A protein surface rich in serine, asparagine and glycine poses an awkward chemical problem. Its polar groups are already satisfied by water, so a binder must replace the hydrogen bonds it displaces while covering the scattered nonpolar side chains. The site here, formed by strands and loops of a DUF4183 domain-containing protein from Eubacteriales, was of this kind. All structures and binding effects were computed, and none was measured.

Target sequence: MVREGDNKMALKLFKLAATAPAITDTNYYYTATAAITVASGASFQLSRTKWSTGSGGTPASFPAKSNGYYNLVVNGVLQQSVFYSVNTASNIHLLNPGTSSYTIPRSAPITLGLAKIDQNSVVIP

Starting sequence of the 90-residue minibinder: SEDVRRLLRLVRRLYRLARRALPPAWLRKVERNARSLEIKARSADPREFYEDADDFFRLVTVMIELADPELGKAAKRILDEANKIIEKNQ

Predicted complex (target, then binder):
Amino acid sequence: MVREGDNKMALKLFKLAATAPAITDTNYYYTATAAITVASGASFQLSRTKWSTGSGGTPASFPAKSNGYYNLVVNGVLQQSVFYSVNTASNIHLLNPGTSSYTIPRSAPITLGLAKIDQNSVVIP
Amino acid sequence: SEDVRRLLRLVRRLYRLARRALPPAWLRKVERNARSLEIKARSADPREFYEDADDFFRLVTVMIELADPELGKAAKRILDEANKIIEKNQ
């Protein structure tokens, strides 16, 4: 059997293989039915059963952020991550590790956004 | 129940970290909340205990993280352990 290895040098074609980020954005909505005051060193639970999805139903859980991040917006103001915590099974905790109380007015909209960044391989012809 | 006793042990562990990290005013608030949890642990219906414990571990962990990031890492491990117990009872 003769040795195989006689490959002719082919014209090198430019091939692109790129990883394209995919961004998925999921939003959950809560409306304060009464004013919420969170004293310094206190917390308040925004129960999962009072949240809604974009389709109008109650979320079965909050997704883990995994390779993404949460954004909590309270009455139009983006919250620093130290001011809340997500219990994926049950609720969103509003946390006040600061020195003064704060109040969320009645009917204030509260939105939890989850942005996930996934890497997908894409072959560009 | 055994899960309530396990959570109370975790409350005490987290409180020990809080004593090392937090200024006196904040520590008094943590102590008050921990005492409240011990009282609620004796309830025939532990639902309020688990809800309040969930708040306690999350809030105190953040307080510790802000005051001392290295102790905050230990507090996060305690929080993770507590969450497993709380989740199975929710």

At first, binder helix 3 supplied most contacts, with help from helix 2. Each trial was compared with the reference, meaning the best design up to then.

## Trial 1: Histidine at position 55

Asp55His, in helix 3, was predicted to be very harmful. The aspartate had rested against target His93 and hydrogen-bonded to it, whereas the variant could not be placed reliably. A larger, mostly neutral ring was probably a poor substitute for the carboxylate. Asp55 stayed.

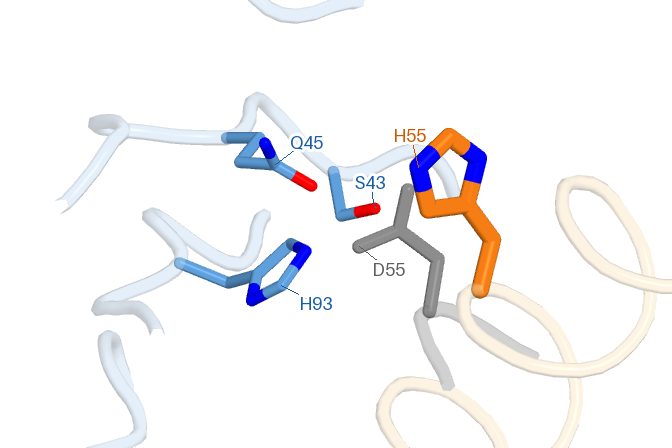
Asp55His near target Ser43, Gln45 and His93, with the old side chain gray, the new one orange and target residues blue. The close-ups each come from a single predicted structure, whose polar contacts are dashed; the description keeps to bonds found in a majority of the models.

## Trial 2: Leucine at position 51

Glu51Leu, in helix 3, gave a better predicted binder and became the reference. The glutamate had only grazed target Gln45, while the leucine hydrogen-bonded to it through its own backbone. Removing a charge with no good partner may have let the helix settle closer.

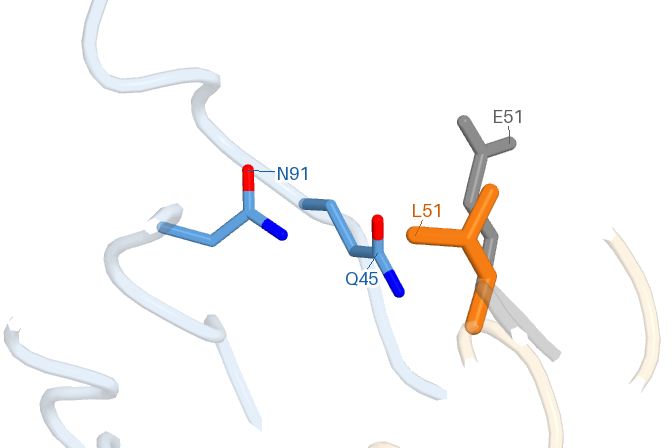
Glu51Leu beside target Gln45 and Asn91.

## Trial 3: Lysine at position 58

Arg58Lys, in helix 3, raised predicted affinity and was kept. Arginine had hydrogen-bonded to target Ser85 and the Val86 backbone. Lysine instead bonded to the backbone of target Ser81 and Tyr84, laying its carbon chain against Val82 and Leu95. Its compact charged tip plausibly suited those backbone groups.

The pose also shifted. Binder Leu51 left target Gln45 for Ser85, Asn87 and His93, all formerly touched by the arginine, and binder Asp54 lost its bonds to Asn87 and His93.

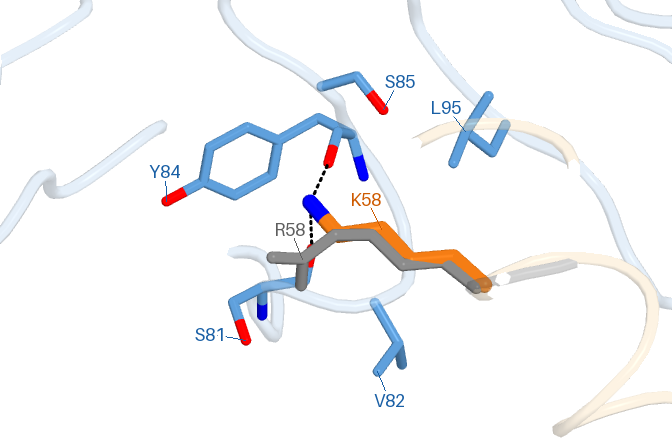
Arg58Lys with target Ser81, Val82, Tyr84, Ser85 and Leu95, the old binder laid onto the new pose.

## Trial 4: Positions 29 and 87

Lys29Tyr in helix 2, together with Glu87Gln in helix 4, was predicted to bind far worse, with no trustworthy placement. The lysine had hydrogen-bonded to the backbone of target Ser40, and the glutamate had formed a salt bridge with target Lys65. Either loss could have mattered, and neither mutation was kept.

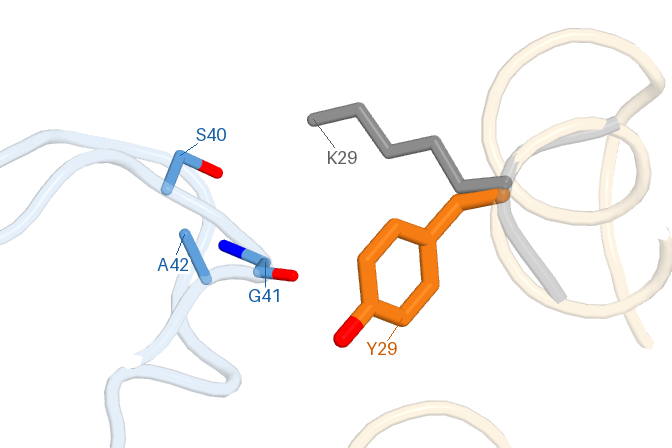
Lys29Tyr near target Ser40, Gly41 and Ala42, the variant laid onto the earlier pose.

## Trial 5: Position 55 in the shifted pose

Asp55His, tried on the updated reference, lowered predicted affinity and was dropped. Histidine still touched target His93 and Leu95 but lacked the aspartate's hydrogen bonds to Ser85 and His93. Binder Lys29 also lost its bond to target Ser40, suggesting that the ring disturbed the wider fit.

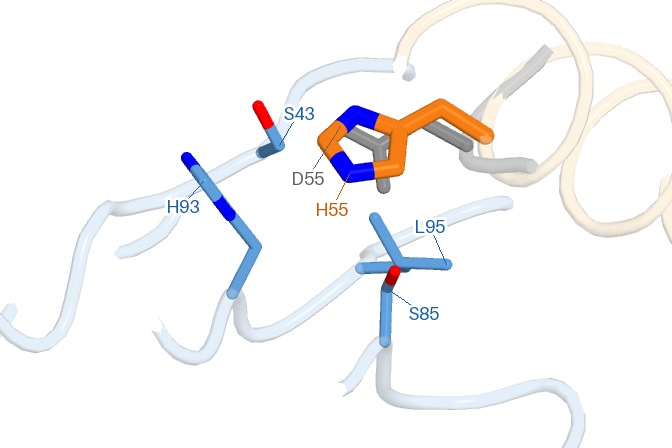
Asp55His among target Ser43, Ser85, His93 and Leu95.

## Trial 6: Asparagine at position 59

With Leu59Asn, in helix 3, the modelled interface deteriorated sharply and the pose became uncertain. Leucine had covered target Leu95, Asn96 and Pro97. An amide on this largely nonpolar patch would probably give up water without finding partners. Leu59 remained.

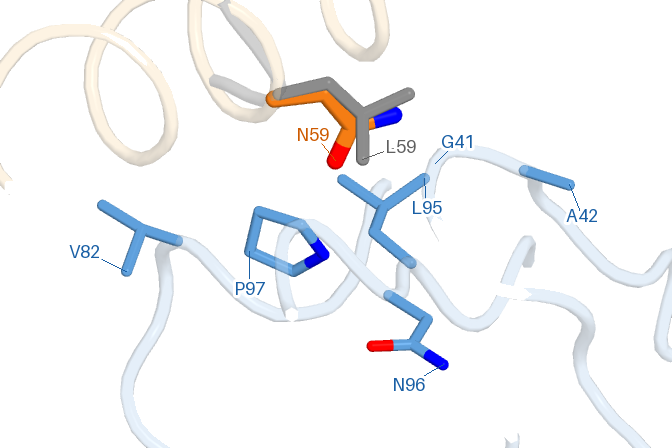
Leu59Asn near target Val82, Leu95, Asn96 and Pro97, the variant laid onto the earlier pose.

## Trial 7: Glutamine at position 58

Lys58Gln produced a much poorer predicted binder, without a dependable pose, and was discarded. Glutamine is shorter and neutral, so it probably could not both span target Val82 and Leu95 and reproduce lysine's bonds to the Ser81 and Tyr84 backbone.

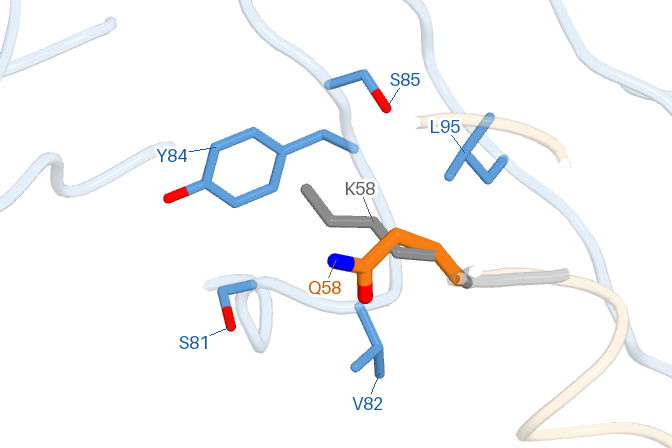
Lys58Gln near target Ser81, Val82, Tyr84 and Leu95, the variant laid onto the earlier pose.

## Trial 8: Lysine at position 47

Arg47Lys, in helix 3, was predicted to be harmless but offered no gain, so the reference stood. Arginine had leaned on target Ala89 and bonded through its own backbone to Asn87, while lysine only brushed both. These contacts apparently contributed little.

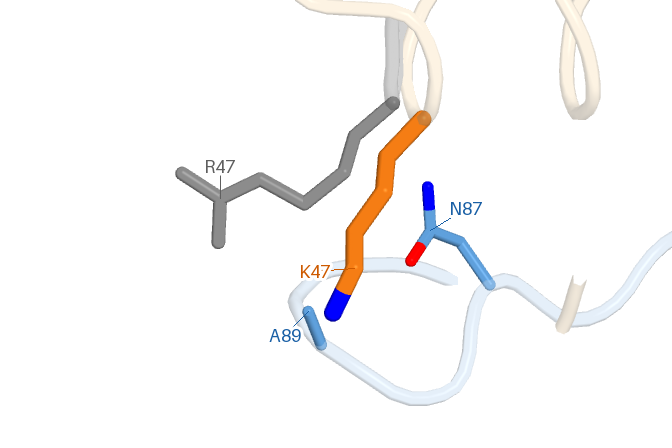
Arg47Lys beside target Asn87 and Ala89.

## Trial 9: Serine at position 54

Asp54Ser, in helix 3, was predicted to bind worse and was not adopted. Serine preserved the hydrogen bond to target Ser85, but neither it nor binder Leu51 sat snugly against that residue any longer. The aspartate's extra size or charge may have steadied this region.

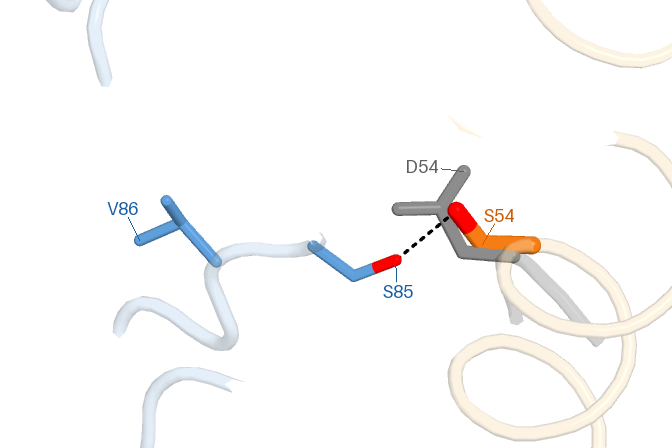
Asp54Ser beside target Ser85 and Val86.

## Trial 10: Tyrosine at position 63

Predicted affinity was far lower with Met63Tyr, in helix 3, and methionine was retained. Tyrosine kept the contacts with target Gly41 and Pro97 and added hydrogen bonds to Ser40 and the backbone of Gly41 and Gly98. Binder Trp26, however, lost contact with target Gly98 and Thr99. The rigid ring may have crowded these loops, though the contacts did not explain so large a drop.

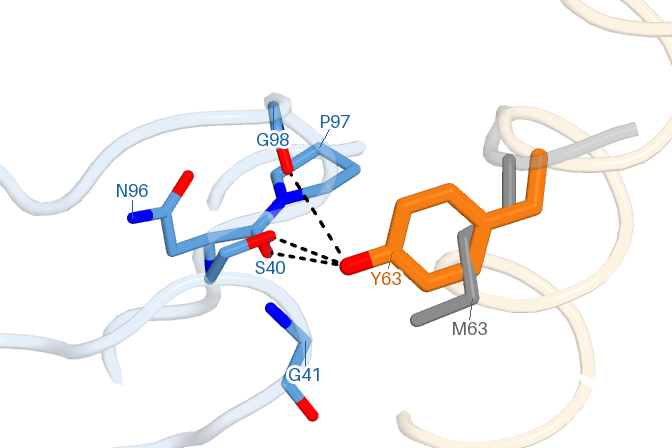
Met63Tyr among target Ser40, Gly41, Pro97 and Gly98.

## Trial 11: Positions 63 and 66

The modelled interface improved with Met63Arg and Leu66Tyr, both in helix 3, and the pair was carried forward. Arginine gave up methionine's close fit against target Gly41 and Pro97, only skimming Pro97 and Thr99. Tyrosine, like the leucine before it, lay at the fringe of Pro97, and also grazed Phe83.

Binder Trp26 moved from target Ser40, Gly98 and Thr99 onto Pro97, and binder Leu59 reached Gly41. The gain may have come from this rearrangement, but neither mutation could be credited alone.

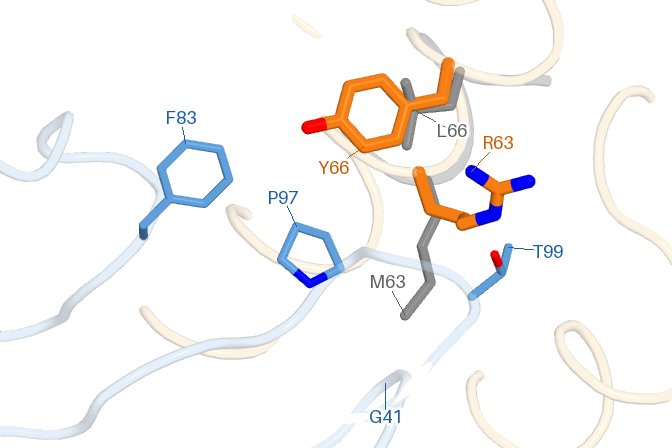
Met63Arg and Leu66Tyr near target Gly41, Phe83, Pro97 and Thr99.

## Trial 12: Positions 55 and 63

Asp55Leu combined with Arg63Ile was predicted to be severely harmful, leaving the pose in doubt, and both were rejected. Leucine could not make the aspartate's hydrogen bonds to target Ser85 and His93, whereas the arginine had scarcely touched the target. That made position 55 a plausible cause, although isoleucine may have contributed.

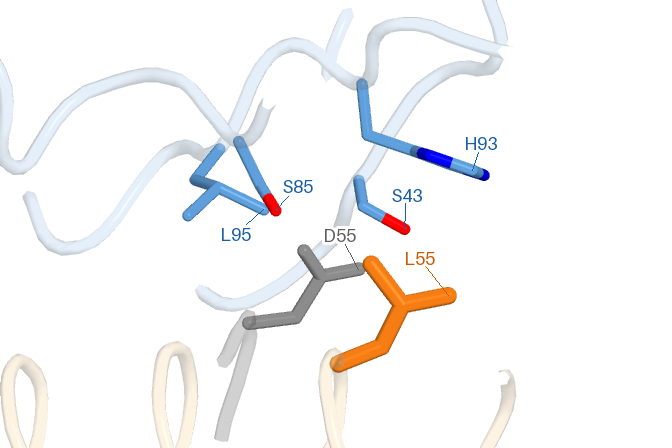
Asp55Leu among target Ser43, Ser85, His93 and Leu95.

## Trial 13: Isoleucine at position 59

Leu59Ile left predicted affinity about the same, and leucine stayed. Isoleucine still covered target Gly41, Leu95 and Pro97, though not Asn96, and binder Asp55 gained a hydrogen bond to target Ser43. Set beside the asparagine result, this suggested that nonpolar character mattered more than exact branching.

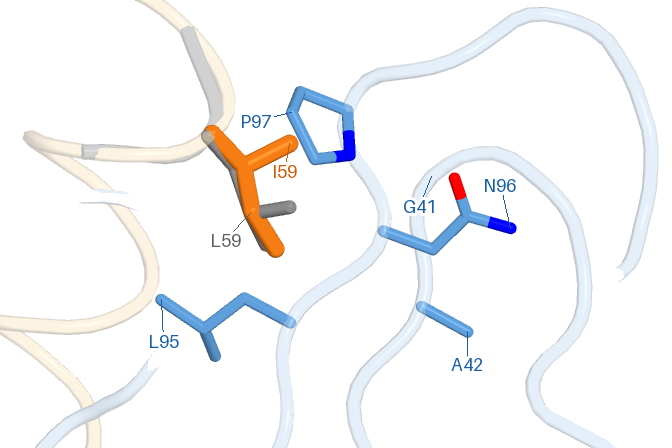
Leu59Ile against target Gly41, Leu95, Asn96 and Pro97.

## Trial 14: Tyrosine at position 55

Asp55Tyr made a far poorer predicted binder and was set aside. Tyrosine touched target Ser85, His93 and Leu95 and still bonded to His93, but the bond to Ser85 vanished. Binder Trp26, Arg47 and Leu51 lost contacts too. As with histidine, a bulky ring seemed unable to replace a small charged acceptor.

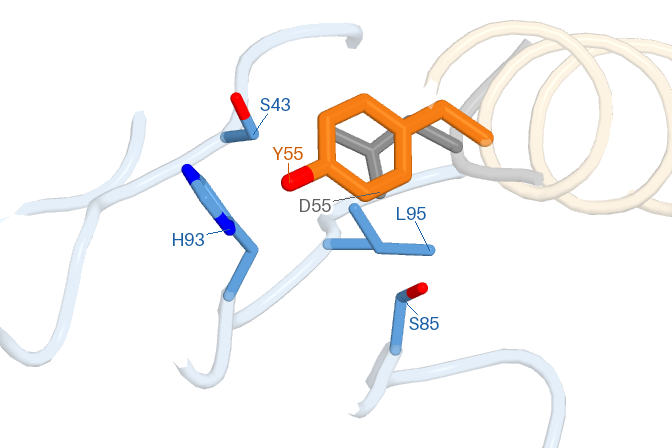
Asp55Tyr among target Ser43, Ser85, His93 and Leu95.

## Trial 15: Arginine at position 33

Asn33Arg, in helix 2, was predicted to be helpful and entered the reference. Asparagine had made no lasting contact, while arginine hydrogen-bonded to the backbone of target Gly41. Binder Trp26 also gained a bond to target Ser40. The longer donor probably bridged a gap that asparagine could not.

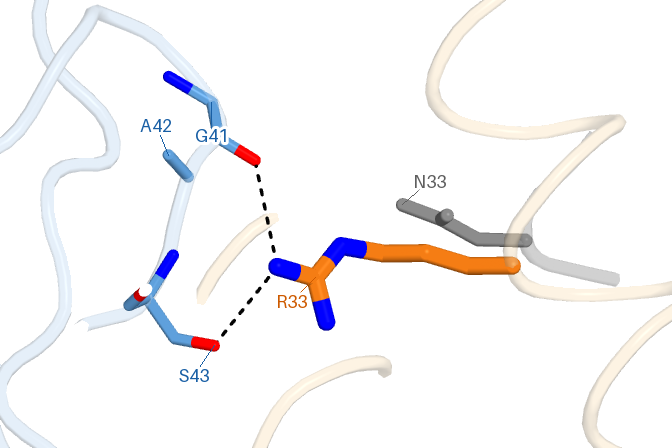
Asn33Arg near target Gly41, Ala42 and Ser43.

## Trial 16: Valine at position 63

Arg63Val was predicted to bind worse, so arginine remained. Valine sat more closely on target Pro97 than arginine had, but binder Trp26 lost its bond to target Ser40 and binder Leu59 lost touch with Gly41. Position 63 appeared to matter through its neighbours' fit more than through its own contacts.

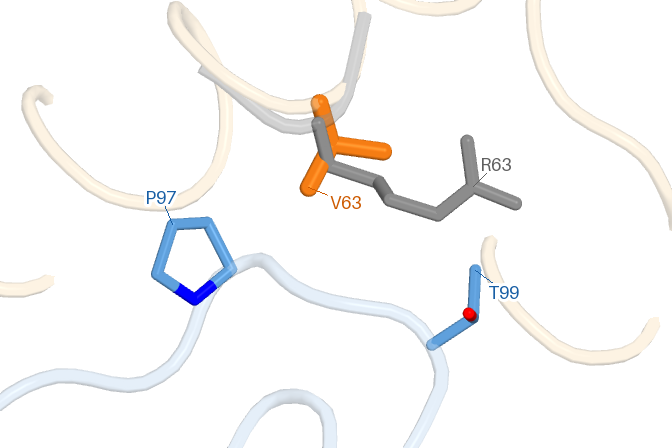
Arg63Val beside target Pro97 and Thr99.

## The resulting design

The best design came from trial 15 and carried Asn33Arg, Glu51Leu, Arg58Lys, Met63Arg and Leu66Tyr. It was predicted to bind far better than the starting design, with a confidently modelled interface.

Final sequence: SEDVRRLLRLVRRLYRLARRALPPAWLRKVERRARSLEIKARSADPREFYLDADDFFKLVTVRIEYADPELGKAAKRILDEANKIIEKNQ

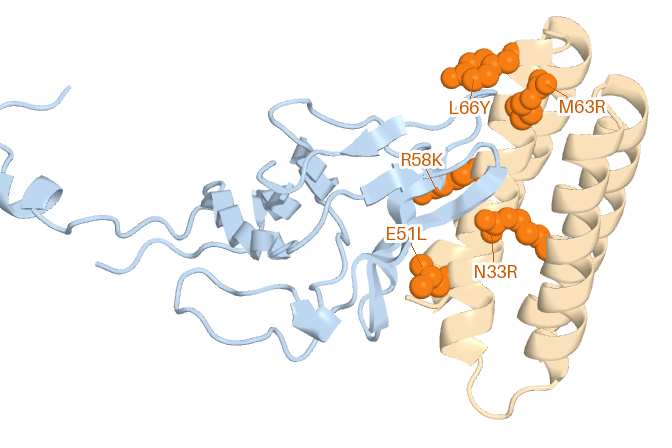
The final complex, with the target pale blue, the binder pale orange and side chains that differ from the start as orange spheres.

Overall, the predictions favored a nonpolar centre bordered by well-placed polar groups. Binder Leu59 (or isoleucine), Val62 and Trp26 covered the patch around target Val82, Leu95 and Pro97, while Leu51 lay over Ser85, Asn87 and His93. Aspartate was preferred at binder position 54 for target Ser85, and at 55 for Ser85 and His93. Long, positive donors suited the target's backbone: Lys58 at Ser81 and Tyr84, Lys29 at Ser40, and Arg33 at Gly41. Binder Glu87 paired with target Lys65, though its importance, like that of Lys29, was never isolated. Arg63 and Tyr66 were favored as a pair.

The predictions argued against rings at binder position 55, serine at 54, glutamine at 58, asparagine at 59, and tyrosine or valine at 63. They favored preserving the fit of neighbouring residues over adding contacts at any one position.